The starting design was an antibody Fv modelled against the toxin HicA.

Target sequence: MKAAALLVRIRTKRQNVRFSDFVALIQALGFARDRQRGSHVAYHHACGAVLNIQNAGGEAKPYQIIQLLHVVDACGLKLK

Starting design: VH: EVQLVESGGGLVQPGGSLRLSCAASGFTFSRYDMSWVRQAPGKGLEWVSVIRLSGNTYYADSVKGRFTISRHNSKNTLYLQMNSLRAEDTAVYYCARGDFILGVWGQGTTVTVSS VL: DIVMTQSPSFLSASVGDRVTITCRASQGVKIYVAWYQQKPGKAPKLLIYAADYLHSGVPSRFSGSGSGTEFTLTISSLQPEDFATYYCQQYYSFNTSTFGQGTKLEIK

Predicted structure:
């Protein structure tokens, strides 16, 4: 799924999001990968936000999607 | 088991100082933002401070300039240094995991500021 | 600061009742509201975040709704263990957060 479509979708539907689509979205929003420990991967953004995300059986967790939306709103993030 | 245990509370005179500690266990401490929340006797909850993974720190206006949040990741410990204490700082102080969604709390440590 | 005002401040209800607690923000906070339960002598427990998302392990009789400035916590069928004080919290800004003054729920 394209990052723009996913960003719109997750504002109303925060379940059944593929982890790979979620990673592509956070990278398109300007996050850079830090390091991976097991199933957790740390991402940081120039705005000062840090996300620790976990692959949950090939899906992104709703809690992590909500955290991303909060950063998008608080930092005014745009797709690049 | 995810656990937070506060310590360092006690009785102190106005103008005094205390340092609170919060010992974390059962999770990777360095991966989480950490917060302090307080509750005066018979009153509601008041957010006090957060330390973010970025290292940035933020404080409620009521404590800004007097309190300092810090952490030591290798010791799994969060700190709150409280200076120039006032009677209105009297409260139970809770350590909590997170910046805004506070899903894990300690049981609190009591600070009493009285003459 | 964004002021969170809860209503009612006190509520008395019977087991089995449907209970609704309201929280109003002094300015828009989108969906960034959480709800907490606190029993006497205990630390608060997270119930709901992002206005309507139930925290892990919280009974399904608890639900939340709202966006912008008005938010509700609903207990669909009150249980004896639900006697507690309930707090809403806004966390719209990254650098500050505020709680409502609390709603004390007494069971008849």
């Amino acid at each position: 799924m394209k990052a723009a479509a996913l960003l719109v979708r997750i504002r109303t539907k925060r379940q059944n999001v593929r982890f790979s689509d979620f990673v592509a979205l956070i990278q398109a929003l300007g996050f850079a990968r830090d390091r991976q420990r097991g199933s957790h991967v740390a991402y940081h953004h120039a705005c000062g936000a840090v996300l620790n995300i976990q692959n949950a059986g090939g899906e992104a967790k709703p809690y992590q999607i909500i955290q991303l939306l909060h950063v998008v709103d608080a930092c005014g993030l745009k797709l690049k | 088991e995810v656990q937070l245990v506060e310590s360092g509370g006690g009785l102190v005179q106005p103008g005094g100082s205390l340092r609170l500690s919060c010992a974390a266990s059962g999770f990777t401490f360095s991966r989480y933002d950490m917060s302090w929340v307080r509750q005066a006797p018979g009153k509601g909850l008041e957010w006090v401070s957060v330390i973010r993974l970025s290292g940035n720190t933020y404080y409620a206006d009521s404590v800004k300039g007097r309190f300092t949040i810090s952490r030591h990741n290798s010791k799994n410990t969060l700190y709150l240094q409280m200076n120039s204490l006032r009677a209105e700082d009297t409260a139970v102080y809770y350590c909590a995991r997170g910046d805004f969604i506070l899903g894990v709390w300690g049981q609190g440590t009591t600070v009493t500021v009285s003459s | 600061d964004i002021v969170m005002t809860q209503s009612p401040s006190f509520l008395s209800a019977s087991v089995g009742d449907r209970v609704t607690i309201t929280c109003r923000a002094s300015q828009g906070v989108k969906i960034y509201v959480a709800w907490y339960q606190q029993k006497p002598g205990k630390a608060p427990k997270l119930l709901i975040y992002a206005a309507d998302y139930l925290h892990s392990g919280v009974p399904s009789r608890f639900s939340g709704s709202g966006s912008g400035t008005e938010f509700t916590l609903t207990i669909s069928s009150l249980q004896p263990e639900d006697f507690a004080t309930y707090y809403c919290q806004q966390y719209y800004s990254f650098n500050t957060s505020t709680f409502g003054q609390g709603t004390k729920l007494e069971i008849k």

All structures and binding outcomes described here came from prediction, not experiment. Numbering runs sequentially along each chain. Binder residues are marked VH or VL, and unmarked residues belong to the target.

VL lay along the target's helical surface. VL Tyr32 hydrogen-bonded to Asp73 and the backbone of Leu69 and His70, and VL Lys30 formed a salt bridge with Asp73. The backbones of VL Tyr91 and VL Tyr92 bonded to His70, while VL Phe94 rested against Ala49, Val71, Ala74 and Cys75. VL Tyr49 and VL Tyr53 covered Ile66. On the neighboring strands, VH Arg31 engaged His40 and Asn52, and VH Leu53 leaned on Val50.

## Mutant 1

With VH L53V + S54N and VL Y49T + F94Q, computed binding fell sharply. No reliable pose emerged. The original side chains had covered Val50, Tyr63, Ile66 and the patch around Ala74, so smaller or more polar replacements plausibly removed too much hydrophobic contact at once.

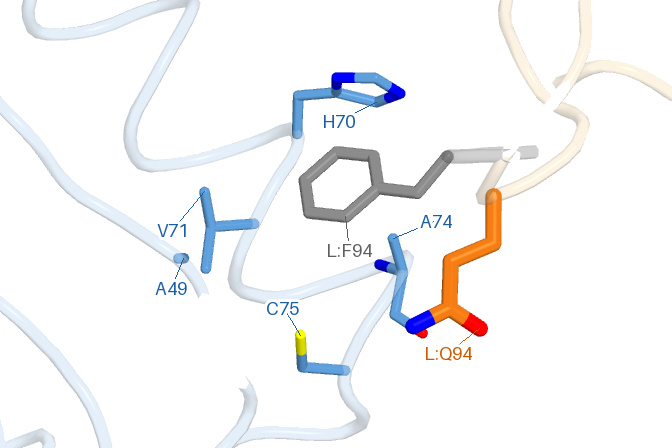
VL F94Q overlaid on the starting pose near Ala49, Val71, Ala74 and Cys75, with the old side chain gray, the new one orange and target residues blue. These views use one predicted model apiece and draw its polar contacts as dashes; only those that persist from model to model count as bonds in the text.

## Mutant 2

VH S30A + I101S with VL Y32R was expected to be a much weaker binder. The complex could not be placed with confidence. Neither VH position had made steady contact, which cast suspicion on VL Arg32: it could in principle pair with Asp73, but lacked the ring that had lain against His70.

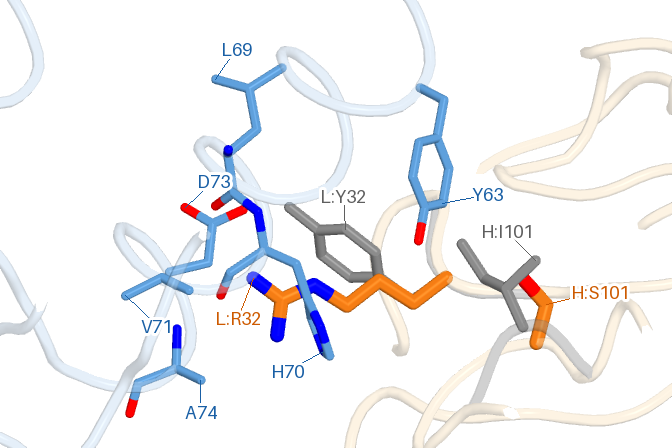
VL Y32R and VH I101S overlaid on the starting pose, with Tyr63, Leu69, His70 and Asp73.

## Mutant 3

VH D33E + F100M with VL Y92L + F94L was computed to be favorable and became the current lead. VL Leu92 kept the backbone bond to His70, an interaction that needs no aromatic side chain. VL Leu94 touched His70 and Ala74, a smaller footprint than phenylalanine's, and neither VH replacement made steady contact. The contacts did not explain the gain.

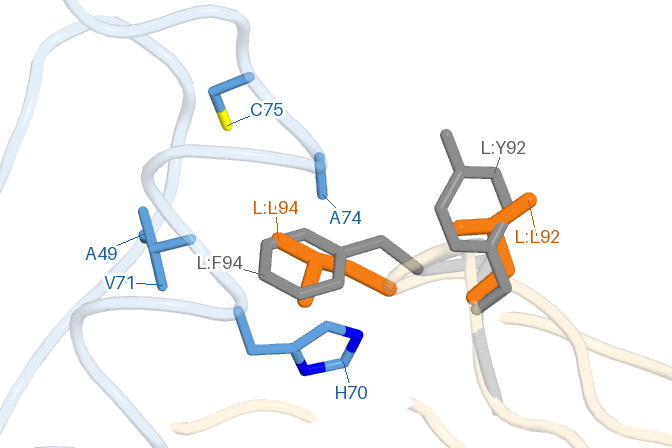
VL F94L and Y92L beside Ala49, His70, Val71, Ala74 and Cys75.

## Mutant 4

Computed binding dropped steeply for VH R31S + I101V with VL L94A. No dependable pose remained. Serine would struggle to reach His40 as VH Arg31 had, and alanine offered little to His70 and Ala74. Trimming both sites may have loosened both chains' hold.

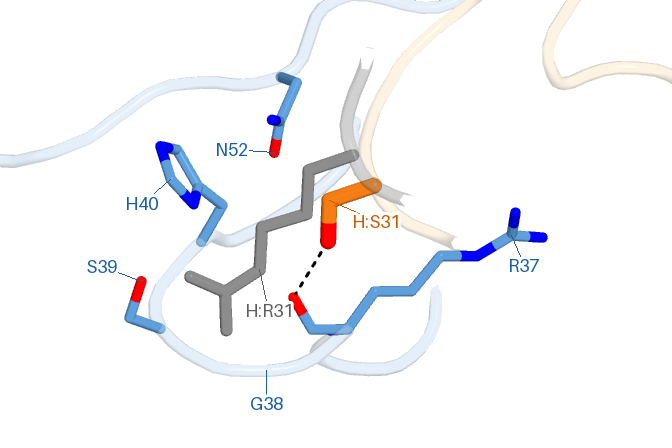
VH R31S near Arg37, His40 and Asn52.

## Mutant 5

VL Y32E + Y49H + L92F + S93P was computed to be highly unfavorable. Its pose was uncertain. VL Glu32 would put a negative charge beside Asp73, where tyrosine had hydrogen-bonded, and proline could distort the loop bonded to His70. Either might account for the decline.

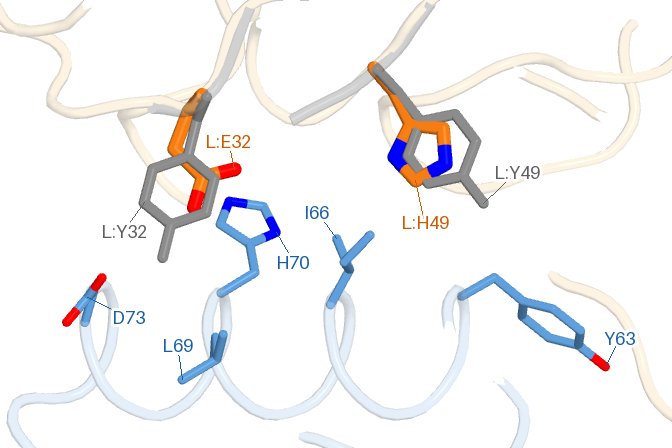
VL Y32E and Y49H overlaid on the earlier pose, with Tyr63, Ile66, His70 and Asp73.

## Mutant 6

Computed binding went up with VH G98V and VL Y53Q + N95R, making this the current lead. VL Gln53 kept the contact with Ile66 but gave up Pro62, and the other replacements made no steady contact. Nearby, the VH Asp99 backbone now bonded to Gln67, and VH Met100 settled against Tyr63. Valine is less flexible than glycine and may have steadied this loop, though its effect was not isolated.

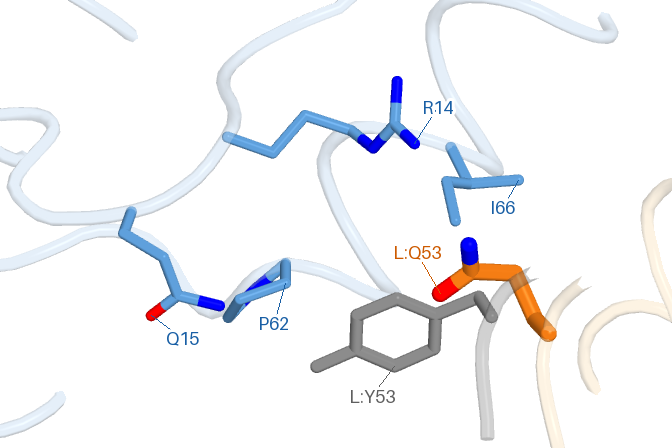
VL Y53Q with Arg14, Pro62 and Ile66.

## Mutant 7

VH S54N + D99Y with VL L92E was expected to be a weaker binder than the current lead. VH Asn54 kept serine's bond to the Gly48 backbone. VH Tyr99 lost the bond to Gln67 and lay against Tyr63, which VH Met100 no longer covered. VL Glu92 still bonded to His70, but the salt bridge from VL Lys30 to Asp73 disappeared, perhaps because the new acid competed for the lysine.

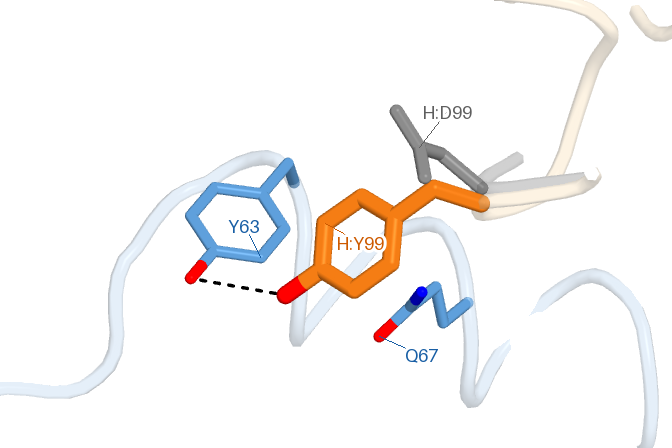
VH D99Y beside Tyr63 and Gln67.

## Mutant 8

For VL Y32H + L92M + L94I, computed binding went far down. VL His32 retained the contacts with His70 and Asp73, but lost tyrosine's bonds to the target backbone and added nothing in exchange. VL Met92 traded the His70 bond for contact with Asp73, and VL Ile94 only grazed Ala74. The hold on this helix appeared to have loosened at several points.

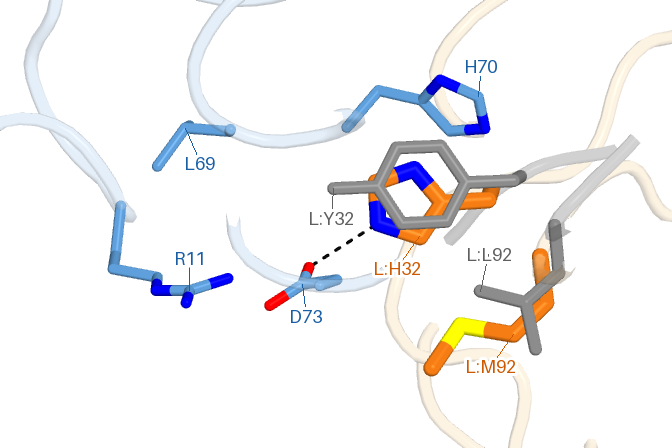
VL Y32H and L92M near Leu69, His70 and Asp73.

## Mutant 9

VH L53W with VL Y32H + L94V was expected to be a far weaker binder. VH Trp53 reached His44 as well as Val50, but VH Arg31 stopped packing against His40. VL His32 again lacked the bonds to the Leu69 and His70 backbone, and VL Val94 left Ala74. The repeated pattern suggested a cost from histidine, the β-branched side chain, or both.

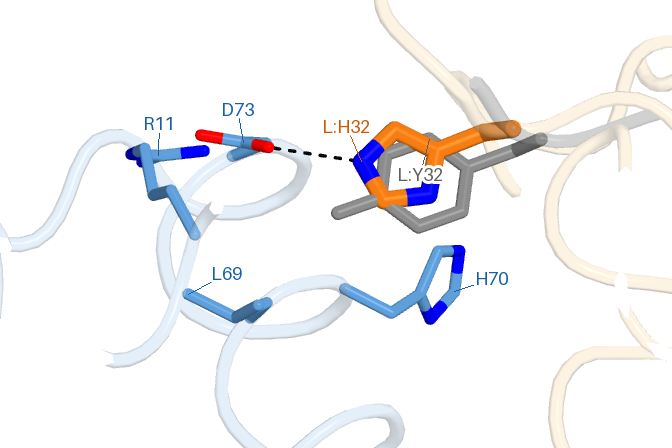
VL Y32H with Arg11, Leu69, His70 and Asp73.

## Mutant 10

VH S54L with VL K30Y + Y91H left computed binding about level, and the current lead stayed. VH Leu54 exchanged the Gly48 hydrogen bond for nonpolar contact with Gly48 and Val50. VL Tyr30 touched Asp73 without a salt bridge, and VL His91 kept only the backbone bond to His70. Either the lost contacts mattered little, or gains elsewhere offset them.

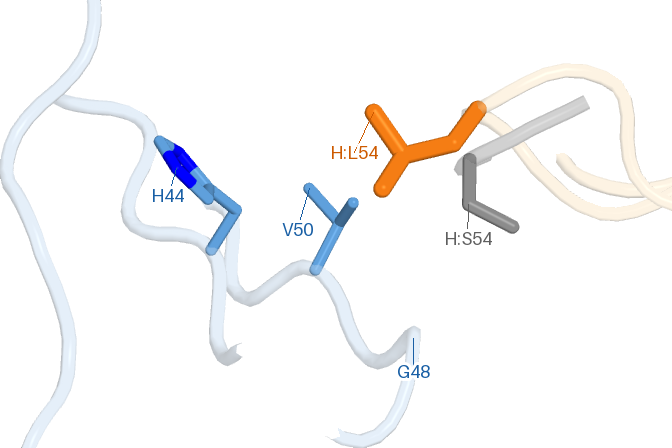
VH S54L near His44, Gly48 and Val50.

## Mutant 11

The combination of VH L53A and VL Y32F + Y49F was computed to be very unfavorable. VH Ala53 still touched Val50, and VL Phe49 rested on Tyr63. VL Phe32 covered His70 and Asp73 but, without a hydroxyl, made no hydrogen bonds there. That suggested a ring alone was insufficient, although the other replacements could have contributed.

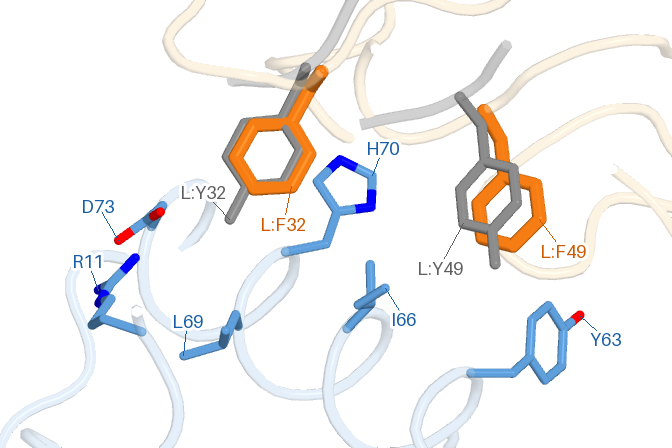
VL Y32F and Y49F with Tyr63, Ile66, His70 and Asp73.

## Mutant 12

Computed binding was essentially unchanged by VH S54N + M100T with VL L94M, which was not carried forward. VH Asn54 preserved the Gly48 bond, while the short VH Thr100 drew back from Tyr63 and Gln67. Flexible VL Met94 spread over His70, Val71 and Ala74, possibly making up for that loss.

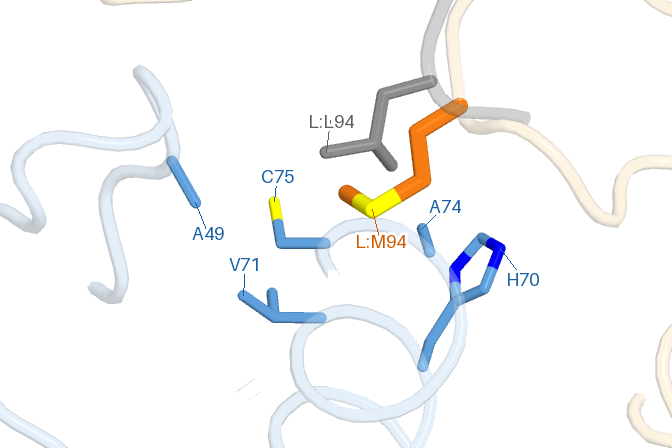
VL L94M beside His70, Val71 and Ala74.

## Mutant 13

VH L53A with VL Y49F + Y91L + L94F sent computed binding down markedly. VL Phe94 regained its original broad footprint, but VL Leu91 lost the side-chain contact with His70, and VL Tyr32 lost its bond to the His70 backbone. VH L53A and VL Y49F were shared with mutant 11, so they also fell under suspicion, alanine in particular offering Val50 little surface.

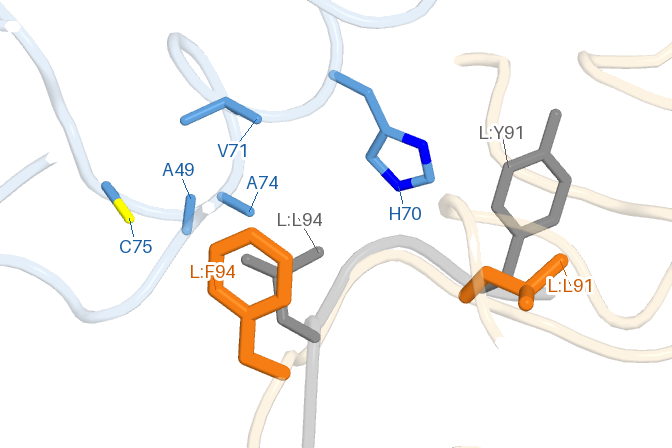
VL L94F and Y91L with Ala49, His70, Val71, Ala74 and Cys75.

## Mutant 14

VH D99N + G103D with VL Y32W was expected to be a stronger binder and became the current lead. VL Trp32 gave up tyrosine's bonds to the target backbone but kept the one to Asp73, and its larger ring covered Ile66 and Leu69 as well. Broad packing combined with a donor may be what histidine and phenylalanine had lacked. VH Asn99 added a side-chain bond to Gln67, so the credit could be shared. VH Asp103 made no steady contact.

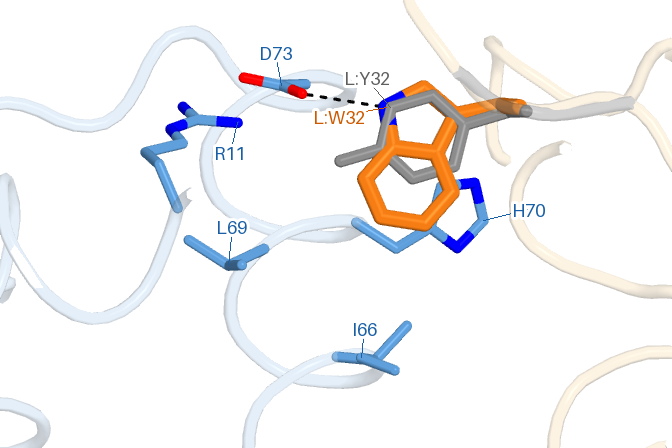
VL Y32W with Ile66, Leu69, His70 and Asp73.

## Mutant 15

VL W32Y + Y91P + L94E was computed to be strongly unfavorable. No convincing pose was found. Reverting to tyrosine presumably surrendered some packing, but earlier leads had accommodated it. Likelier causes were proline disturbing the backbone bonded to His70, and a charged glutamate facing the nonpolar patch at Ala74.

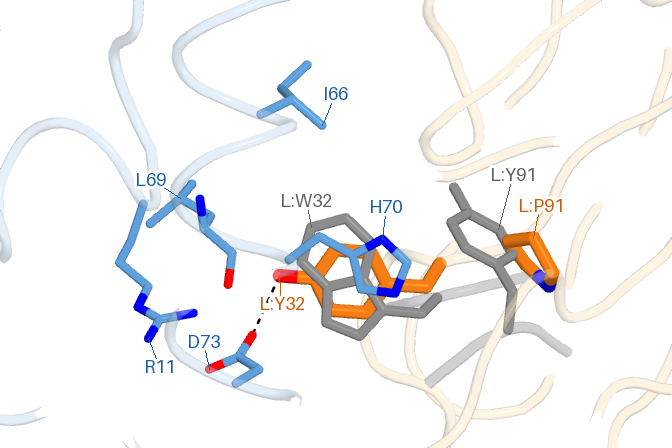
VL W32Y and Y91P near Ile66, Leu69, His70 and Asp73.

## Mutant 16

VH R31L + S54L with VL Y49W was expected to bind about as well as the current lead, which was retained. VH Leu31 lost arginine's hydrogen bonds to His40 and the Arg37 backbone, but packed against both residues and kept its backbone bond to Asn52. VH Leu54 covered Gly48 and Val50, and VL Trp49 spanned Tyr63 and Ile66. Added packing seemed to balance the lost polar contacts.

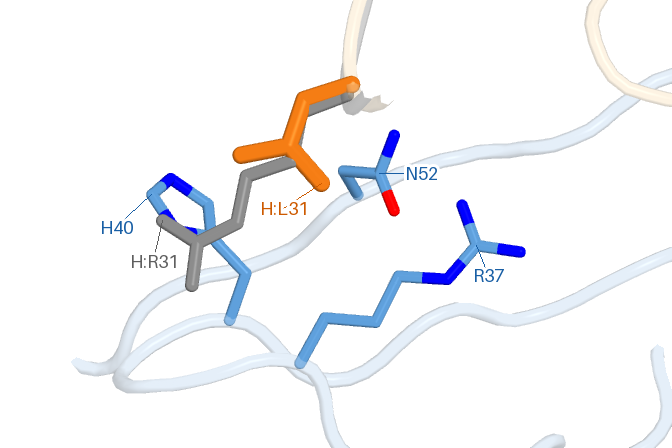
VH R31L with Arg37, His40 and Asn52.

## What the target favors

The best design was mutant 14, expected to be a much stronger binder than the start, with a confidently modelled interface. It carried VH D33E + G98V + D99N + F100M + G103D and VL Y32W + Y53Q + Y92L + F94L + N95R.

Final design: VH: EVQLVESGGGLVQPGGSLRLSCAASGFTFSRYEMSWVRQAPGKGLEWVSVIRLSGNTYYADSVKGRFTISRHNSKNTLYLQMNSLRAEDTAVYYCARVNMILDVWGQGTTVTVSS VL: DIVMTQSPSFLSASVGDRVTITCRASQGVKIWVAWYQQKPGKAPKLLIYAADQLHSGVPSRFSGSGSGTEFTLTISSLQPEDFATYYCQQYLSLRTSTFGQGTKLEIK

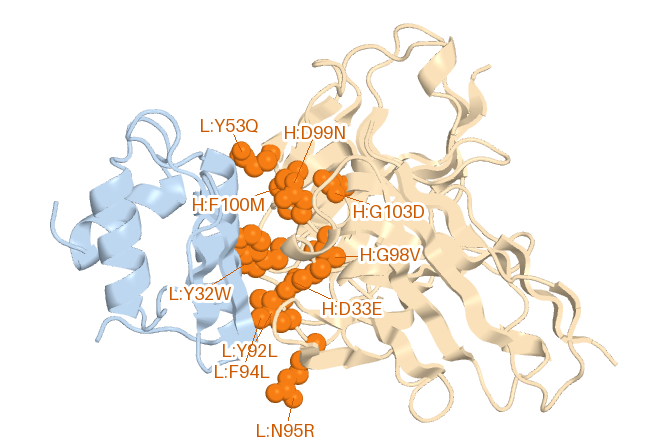
The final complex, with the target pale blue, the binder pale orange and side chains that differ from the start as orange spheres.

Because replacements always came in groups, these preferences are inferences. The predictions centered on the helix from Ile66 to Ala74. At VL position 32 they favored a large aromatic able to donate a hydrogen bond to Asp73, with tryptophan in the best design and tyrosine also workable. They favored an intact backbone at VL positions 91 and 92 for bonding to His70, and leucine or methionine at VL position 94 against Ala74. Asparagine at VH position 99 suited Gln67, with VH Met100 beside Tyr63 and an aromatic at VL position 49 near Ile66.

On the strands, the predictions favored keeping VH Leu53 against Val50 and a substantial side chain, arginine or leucine, at VH position 31 against His40. VH position 54 accepted serine, asparagine or leucine.

The choices to avoid were those seen only in mutants with much lower computed binding: charged residues, histidine or phenylalanine at VL position 32, proline in the loop bonded to His70, and small, β-branched or polar side chains at VL position 94.